A nanobody against a YqiA/YcfP family hydrolase

A lysine heads a short β-strand near the end of the target, a YqiA/YcfP family alpha/beta fold hydrolase from Gemella haemolysans (possibly one domain of it). Its side chain offers a binder both a charged tip and a hydrocarbon stem. The binder here is a 121-residue nanobody. All structures are computed, and effects on binding are inferred from those models, not measured.

Target: MNNNTLYASDLTYEFEKARINGATDDNIIKNAEDIQGKELPEGLEYLKDFYDKDTGSSGTAFKDKDTGEVILAYTGTNPNNDKWNDAVKTDIGRIALGLGDGHVDPARKFYEEIRAEYGDDIILTGHSLGGNLAQWIALHYNVQKTIVYNPAP

Starting nanobody: QVQLQESGGGLEQPGGSLRLSCATSGVSVRLLNVGWYRQAPGKQRELVATFYSDGTTSYADFVEGRFTISRDNAKNTVYLQMNGLRPEDTAVYYCHALLQDRRRGVSTFYWGQGTQVTVSS

Modelled complex:
Amino acid sequence: MNNNTLYASDLTYEFEKARINGATDDNIIKNAEDIQGKELPEGLEYLKDFYDKDTGSSGTAFKDKDTGEVILAYTGTNPNNDKWNDAVKTDIGRIALGLGDGHVDPARKFYEEIRAEYGDDIILTGHSLGGNLAQWIALHYNVQKTIVYNPAP
Amino acid sequence: QVQLQESGGGLEQPGGSLRLSCATSGVSVRLLNVGWYRQAPGKQRELVATFYSDGTTSYADFVEGRFTISRDNAKNTVYLQMNGLRPEDTAVYYCHALLQDRRRGVSTFYWGQGTQVTVSS
């Protein structure tokens, strides 16, 4: 098993920070590497990212060079979405509770862009709140595999 | 590596029965929480029933005792026996699985491709 989904789930926060700091498409990779303090892992190729200022949501797509799959990592939504967090945090039986599509629109659009450009072989991932967003996207689009990383205890 | 394959959908008359199967591979079904969801056109996907790894079960209120979820460990398969079918049960039925590695803090979620159930009025 490779660790590329874990690396992607960590890296998307560096890309978010780079965008918040004003990175452009031409320098996003360099800025993310500078924030991280090291180069991207050799097994990952950056494809695209998004940052939505209105919702605070963001995500980054990578090519997993080991598997050929696309990894789509989300950071989650704005901290003021407590009802979203409560509704999505549950086990298998609670994934779709309580939230309308408006909270996930930027993440949905990003998923659709990636699928249109790079194909359907997509795995979703994220830490904590980003993982909750990934599960919502998987439900809506029937994405077959999602890997969620919880904070260390 | 873990894969879910649904089967058993089809066309039935009201009051009829169908048995859906979710065949799992790549992991022992005993390690999974396995659920059935359904989605009618234009509606949100909704939970129908869950078979938890510890052997307990739960059902949505609309099931009203008509459906039974079960697990066959030897066949690595979870079933949904659907009796007393109604036109409103018409939907695509999806198998969903959760694999938790609590020691590593990793949860992996899987969806099947779905199987169509149609109940003609």

Numbering runs sequentially along each chain. The lysine is the target's Lys145, and the nanobody's CDR3 loop lies along its strand. Binder residues Gly105, Ser107, Phe109 and Trp111 form backbone hydrogen bonds with target residues Asn150, Val148, Thr146 and Gln144, respectively, while the binder's Thr108 and Tyr110 rest on the lysine. Nearby, the binder's Tyr37 and His96 touch the target's Ile92. All substitutions are in the nanobody, and each candidate is built from and compared with the best design so far.

1. Once Thr108Val is introduced, the predicted interaction with the target strengthens. Threonine at this CDR3 position rests on the target's Lys145; valine keeps that contact and adds Ile147. Exchanging a hydroxyl for a methyl probably suits the hydrocarbon surface of these two side chains. The pose shifts, bringing the binder's Phe109 against the target's Ile92 and taking its Leu47 off the target's Gly93. Val108 is carried forward.

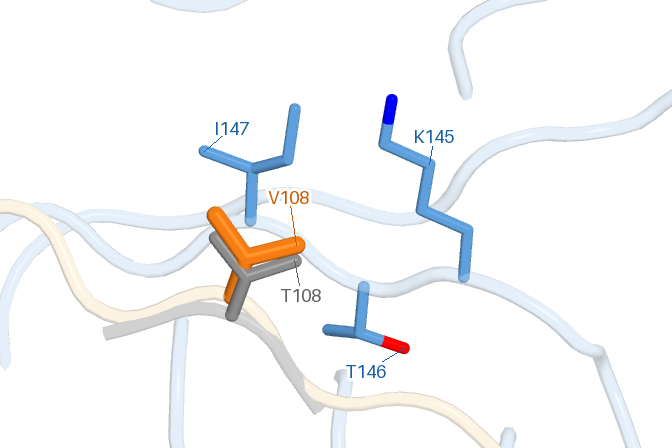
Thr108Val beside target Lys145, Thr146 and Ile147, with the old side chain gray, the new one orange and target residues blue. Each close-up shows one of several predicted models, with close polar atoms joined by dashes; the discussion ignores those that don't recur across predictions.

2. In terms of predicted binding, Tyr52Phe + Gly105Pro makes the binder far inferior to the best design so far. In CDR2, Tyr52 grazes the target's Thr90, whereas phenylalanine finds no steady contact. Pro105 keeps the backbone bond to the target's Asn150 and also leans against that residue, and the pose shifts. Proline may constrain the loop unfavorably, but this candidate cannot separate the two substitutions.

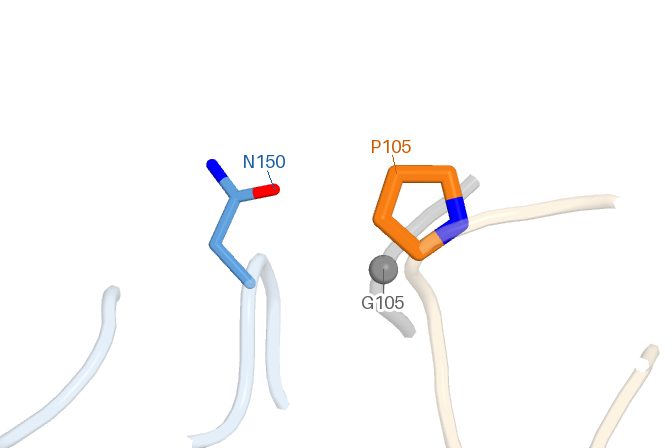
Gly105Pro beside target Asn150.

3. In the Arg102Tyr + Val108Gln variant, the binder's modelled hold is much weaker. In CDR3, Arg102 has no steady partner, and tyrosine only brushes the target's Pro153. Gln108 trades valine's packing for glancing contacts with the target's Met1, Lys145, Thr146 and Ile147. A flexible polar side chain plausibly fits this patch poorly, although the tyrosine may share responsibility.

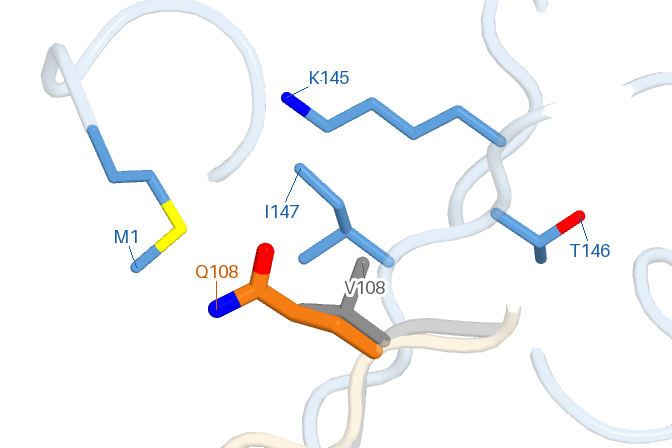
Val108Gln with target Met1, Lys145, Thr146 and Ile147.

4. With Asn33Leu + Ser107Thr, the predicted interaction weakens sharply, and the binder can no longer be placed reliably. Beforehand, Asn33 in CDR1 has no steady target contact, and Ser107 bonds to the target's Val148 through its backbone. Threonine could in principle make the same bond, so the contacts do not explain the loss.

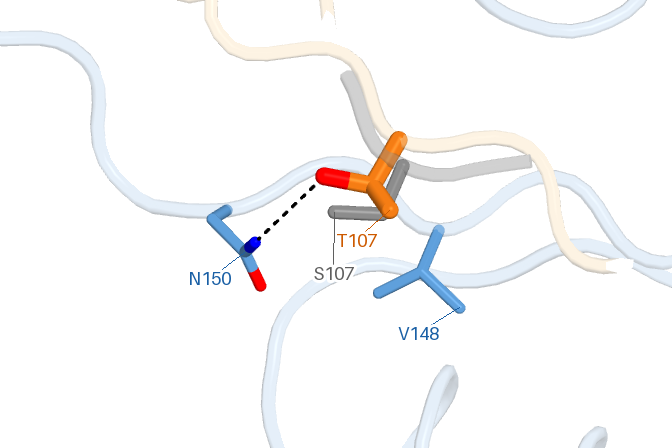
Ser107Thr near target Val148 and Asn150.

5. Gly105Gln + Tyr110His is predicted to leave the binder inferior to the best design so far. Gln105 preserves the backbone bond to the target's Asn150, and His110 still rests on Lys145. The pose shifts, however, and the binder's Phe109 leaves the target's Ile92. The smaller ring may cover the lysine less well, or position 105 may prefer to have no side chain.

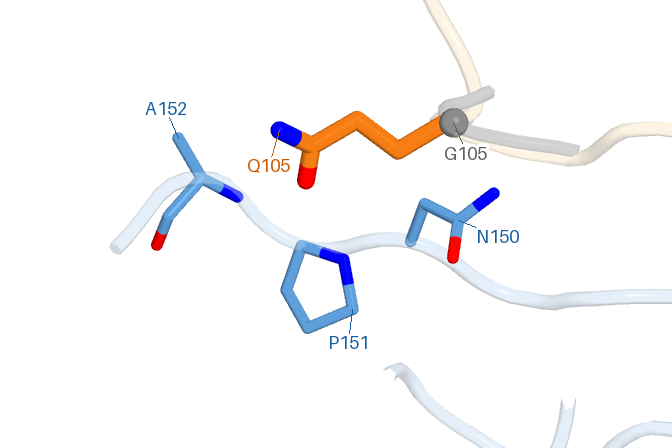
Gly105Gln beside target Asn150, Pro151 and Ala152.

6. In the Tyr52Trp + Arg104Tyr variant, the computed hold is far weaker, and no dependable pose emerges. Before substitution, Tyr52 skims the target's Thr90, and Arg104 in CDR3 lies against the target's Met1. Either new aromatic ring could be hard to accommodate, but there are no reliable contacts to tell which.

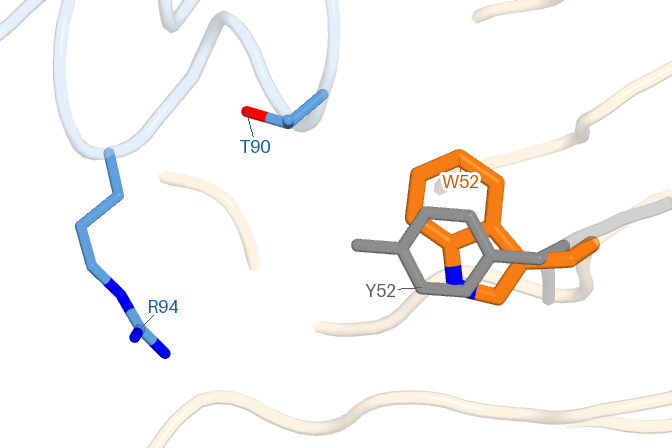
Tyr52Trp near target Thr90 and Arg94.

7. Once Arg30Ser + Leu98Val is introduced, the modelled interaction strengthens. Position 30 in CDR1 makes no steady contact as either residue. In CDR3, Leu98 has no steady partner, but the shorter valine meets the target's Ile92 as the pose shifts and the binder's Phe109 gives up that contact. This nonpolar pairing may explain the gain, though valine is not tested alone. Both substitutions are carried forward.

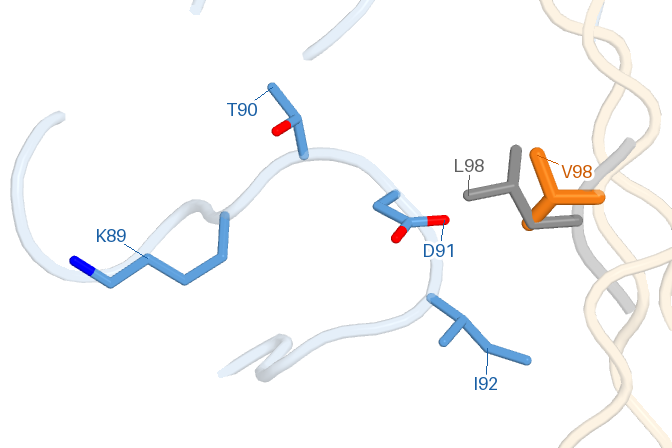
Leu98Val with target Lys89, Thr90, Asp91 and Ile92.

8. For binding the target, Ser107Asn + Phe109Val is expected to make the binder inferior to the best design so far. Both positions keep their backbone bonds in a shifted pose. Phe109, however, lies against the target's helical Gln135 and strand residue Val148, whereas valine packs only against Thr146. The ring's reach from strand to helix is the likely loss, though asparagine may contribute.

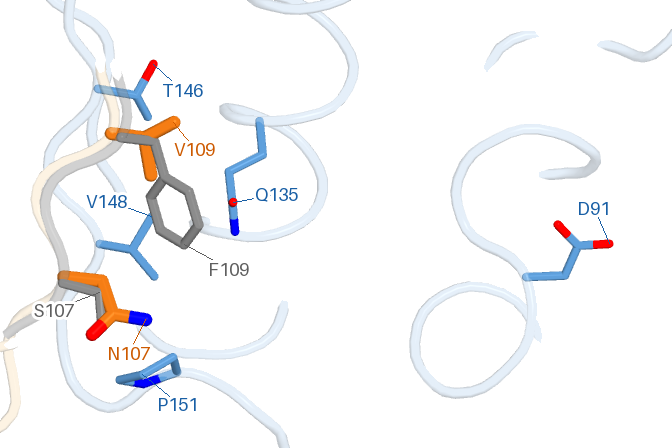
Phe109Val and Ser107Asn with target Asp91, Gln135, Thr146, Val148 and Pro151.

9. In the Val34Pro + Tyr52Leu variant, the predicted hold is much weaker, and the binder's position becomes uncertain. In the best design so far, Tyr52 rests on the target's Ile92, and Val34 in CDR1 just brushes it. Proline removes a backbone hydrogen-bond donor and might disturb the nanobody's fold, but its effect is entangled with that of leucine.

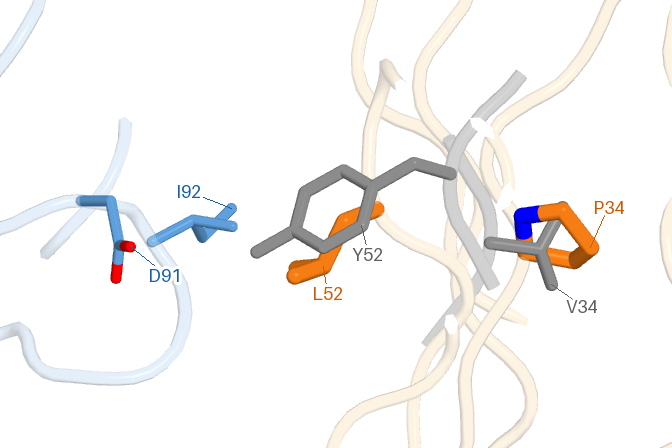
Tyr52Leu and Val34Pro near target Asp91 and Ile92.

10. With Tyr52Phe + Arg104Asn, the computed interaction weakens greatly. Phenylalanine loses tyrosine's contact with the target's Ile92, and asparagine loses arginine's light touch on the target's Asn150. Neither finds another steady partner, and which loss matters more is unresolved.

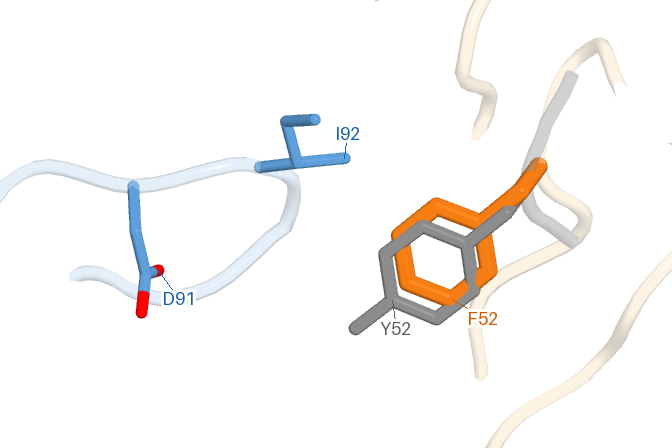
Tyr52Phe near target Asp91 and Ile92.

11. In predicted binding, Ser107Asn + Val108Lys leaves the binder far below the best design so far. The nanobody adopts a different pose: Asn107 bonds to the backbone of the target's Tyr118 instead of Val148, and Lys108 has no steady contact. Since Asn107 retains the strand pairing in candidate 8, suspicion falls on the lysine, which would put a positive charge beside the target's Lys145 in place of valine's nonpolar packing.

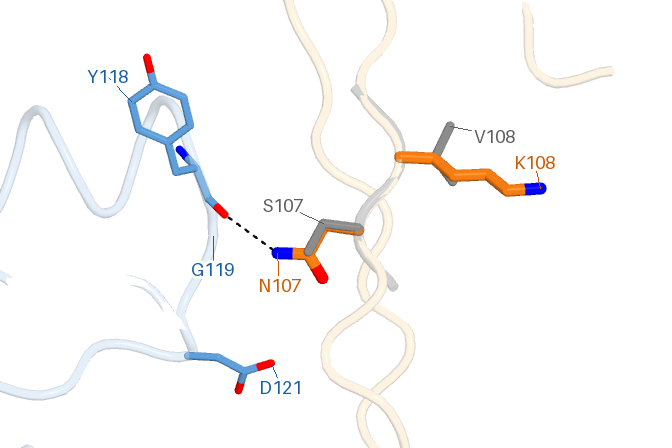
Ser107Asn and Val108Lys near target Tyr118, Gly119 and Asp121, with the old binder laid onto the new pose.

12. In the Gly105Pro variant, the modelled hold is far weaker. As in candidate 2, proline keeps the backbone bond to the target's Asn150 and adds packing there, but now it is the only substitution. The contacts do not account for the loss. Glycine may allow a backbone shape or a close approach that proline, and perhaps glutamine, cannot match.

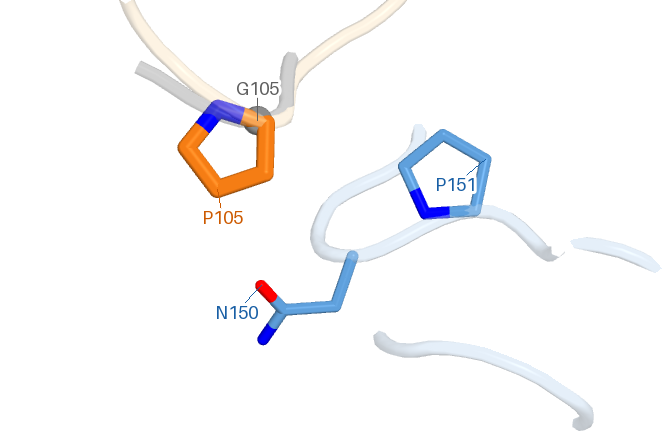
Gly105Pro beside target Asn150 and Pro151.

13. Once Ser58Gly + Val108Ser is introduced, the predicted interaction weakens markedly, leaving no trustworthy pose. Ser58 in CDR2 has no steady contact to lose, whereas Val108 covers the target's Lys145 and Ile147. A small polar serine probably serves that patch badly, though the glycine could also loosen CDR2.

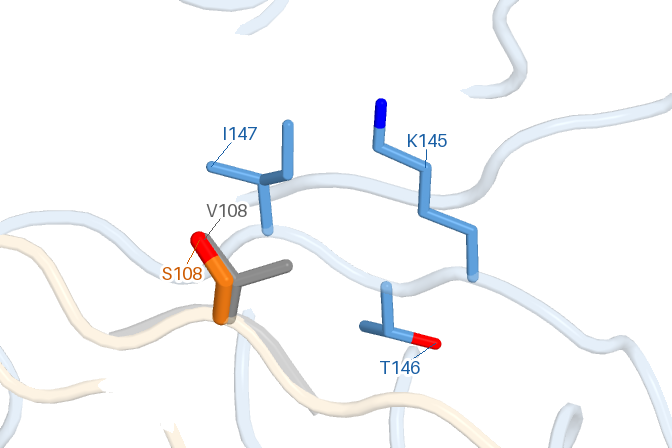
Val108Ser near target Lys145, Thr146 and Ile147.

14. As a binder of the target, the His96Leu candidate is predicted to be far inferior to the best design so far. At the base of CDR3, leucine touches the target's Ile92 as histidine does, but the binder's Gly112 loses its backbone hydrogen bond to the target's Asn142. Histidine may therefore help position the two ends of the loop.

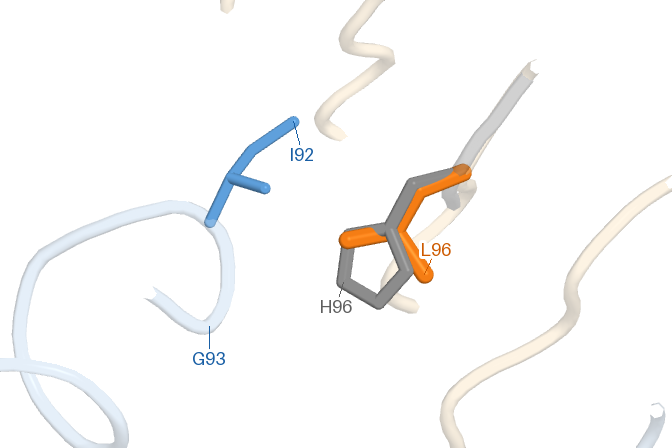
His96Leu beside target Ile92 and Gly93.

15. In the Tyr52Lys + Ser107Asp variant, the computed hold is stronger. Lysine gives up tyrosine's contact with the target's Ile92 and gains no steady replacement. Asp107 keeps the backbone bond to the target's Val148 and adds packing against Pro151. That added contact may help, but neither substitution can be credited alone. Both are carried forward.

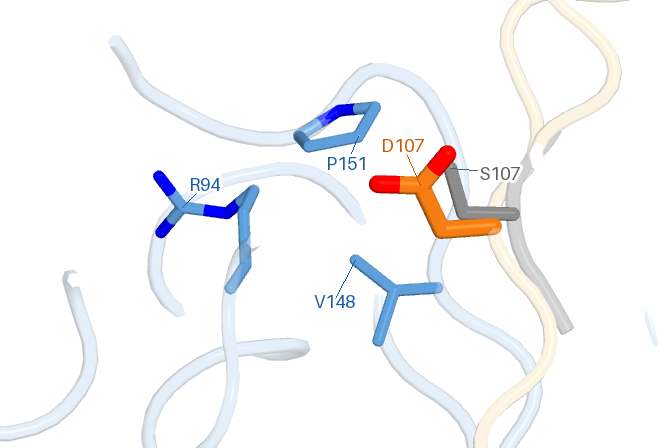
Ser107Asp with target Arg94, Val148 and Pro151.

16. With Lys52Ile + His96Val, the predicted interaction weakens severely, and the binder has no reliable placement. Neither Lys52 nor His96 steadily touches the target in the best design so far, so lost contacts offer no explanation. The result is consistent with a structural role for histidine, although isoleucine may also be responsible.

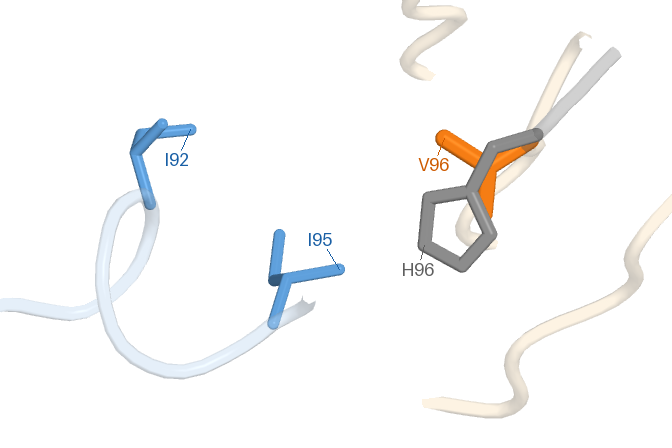
His96Val near target Ile92 and Ile95.

17. In terms of expected binding, Val108Trp makes the binder far inferior to the best design so far. Tryptophan retains the target's Ile147 and reaches Met1 but leaves Lys145, while the binder's Phe109 gains packing on the target's Thr146. Nonpolar character alone seems insufficient: the large ring apparently cannot sit where valine does.

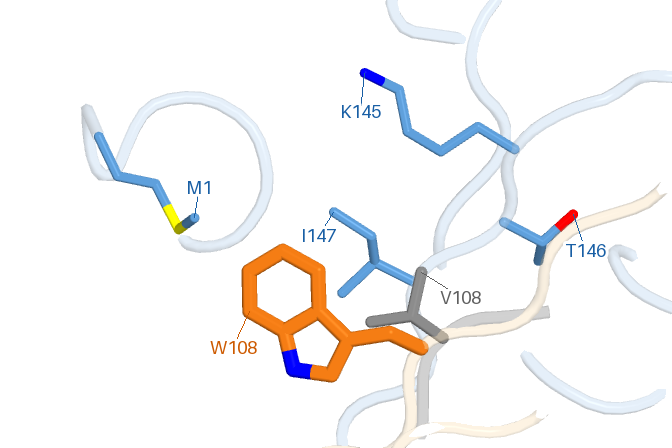
Val108Trp with target Met1, Lys145, Thr146 and Ile147.

Candidate 15 is the best design overall, carrying Arg30Ser + Tyr52Lys + Leu98Val + Ser107Asp + Thr108Val. Its interface is modelled with confidence, and it is predicted to bind far better than the starting nanobody.

Final nanobody: QVQLQESGGGLEQPGGSLRLSCATSGVSVSLLNVGWYRQAPGKQRELVATFKSDGTTSYADFVEGRFTISRDNAKNTVYLQMNGLRPEDTAVYYCHAVLQDRRRGVDVFYWGQGTQVTVSS

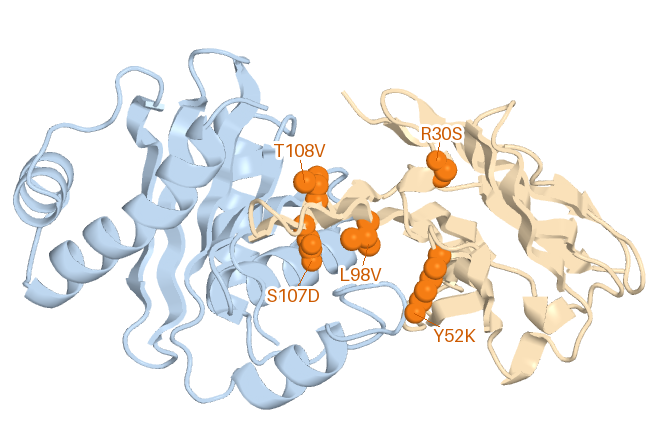
The final complex, with the target pale blue, the binder pale orange and the side chains that differ from the start as orange spheres.

The predictions favor a binder that pairs its backbone with the target from Gln144 to Asn150, using positions 105, 107, 109 and 111. On one face of this pairing, a compact nonpolar valine at binder position 108 covers the target's Lys145 and Ile147, with Tyr110 also on the lysine and Val106 on Tyr149. On the other, the large rings of binder Phe109 and Trp111 reach the target's helix at Gln135, Ala138 and Leu139. The framework's Arg45, Tyr94 and Gly112 gather around the target's Asn142; like Val106 and Trp111, they are never varied.

The models also favor keeping glycine at binder position 105 and histidine at 96, and they accept aspartate at 107 alongside lysine at 52. They disfavor proline at 105, leucine at 96 and tryptophan at 108. Evidence from paired substitutions further cautions against polar or charged residues at 108 and smaller side chains at 109 and 110.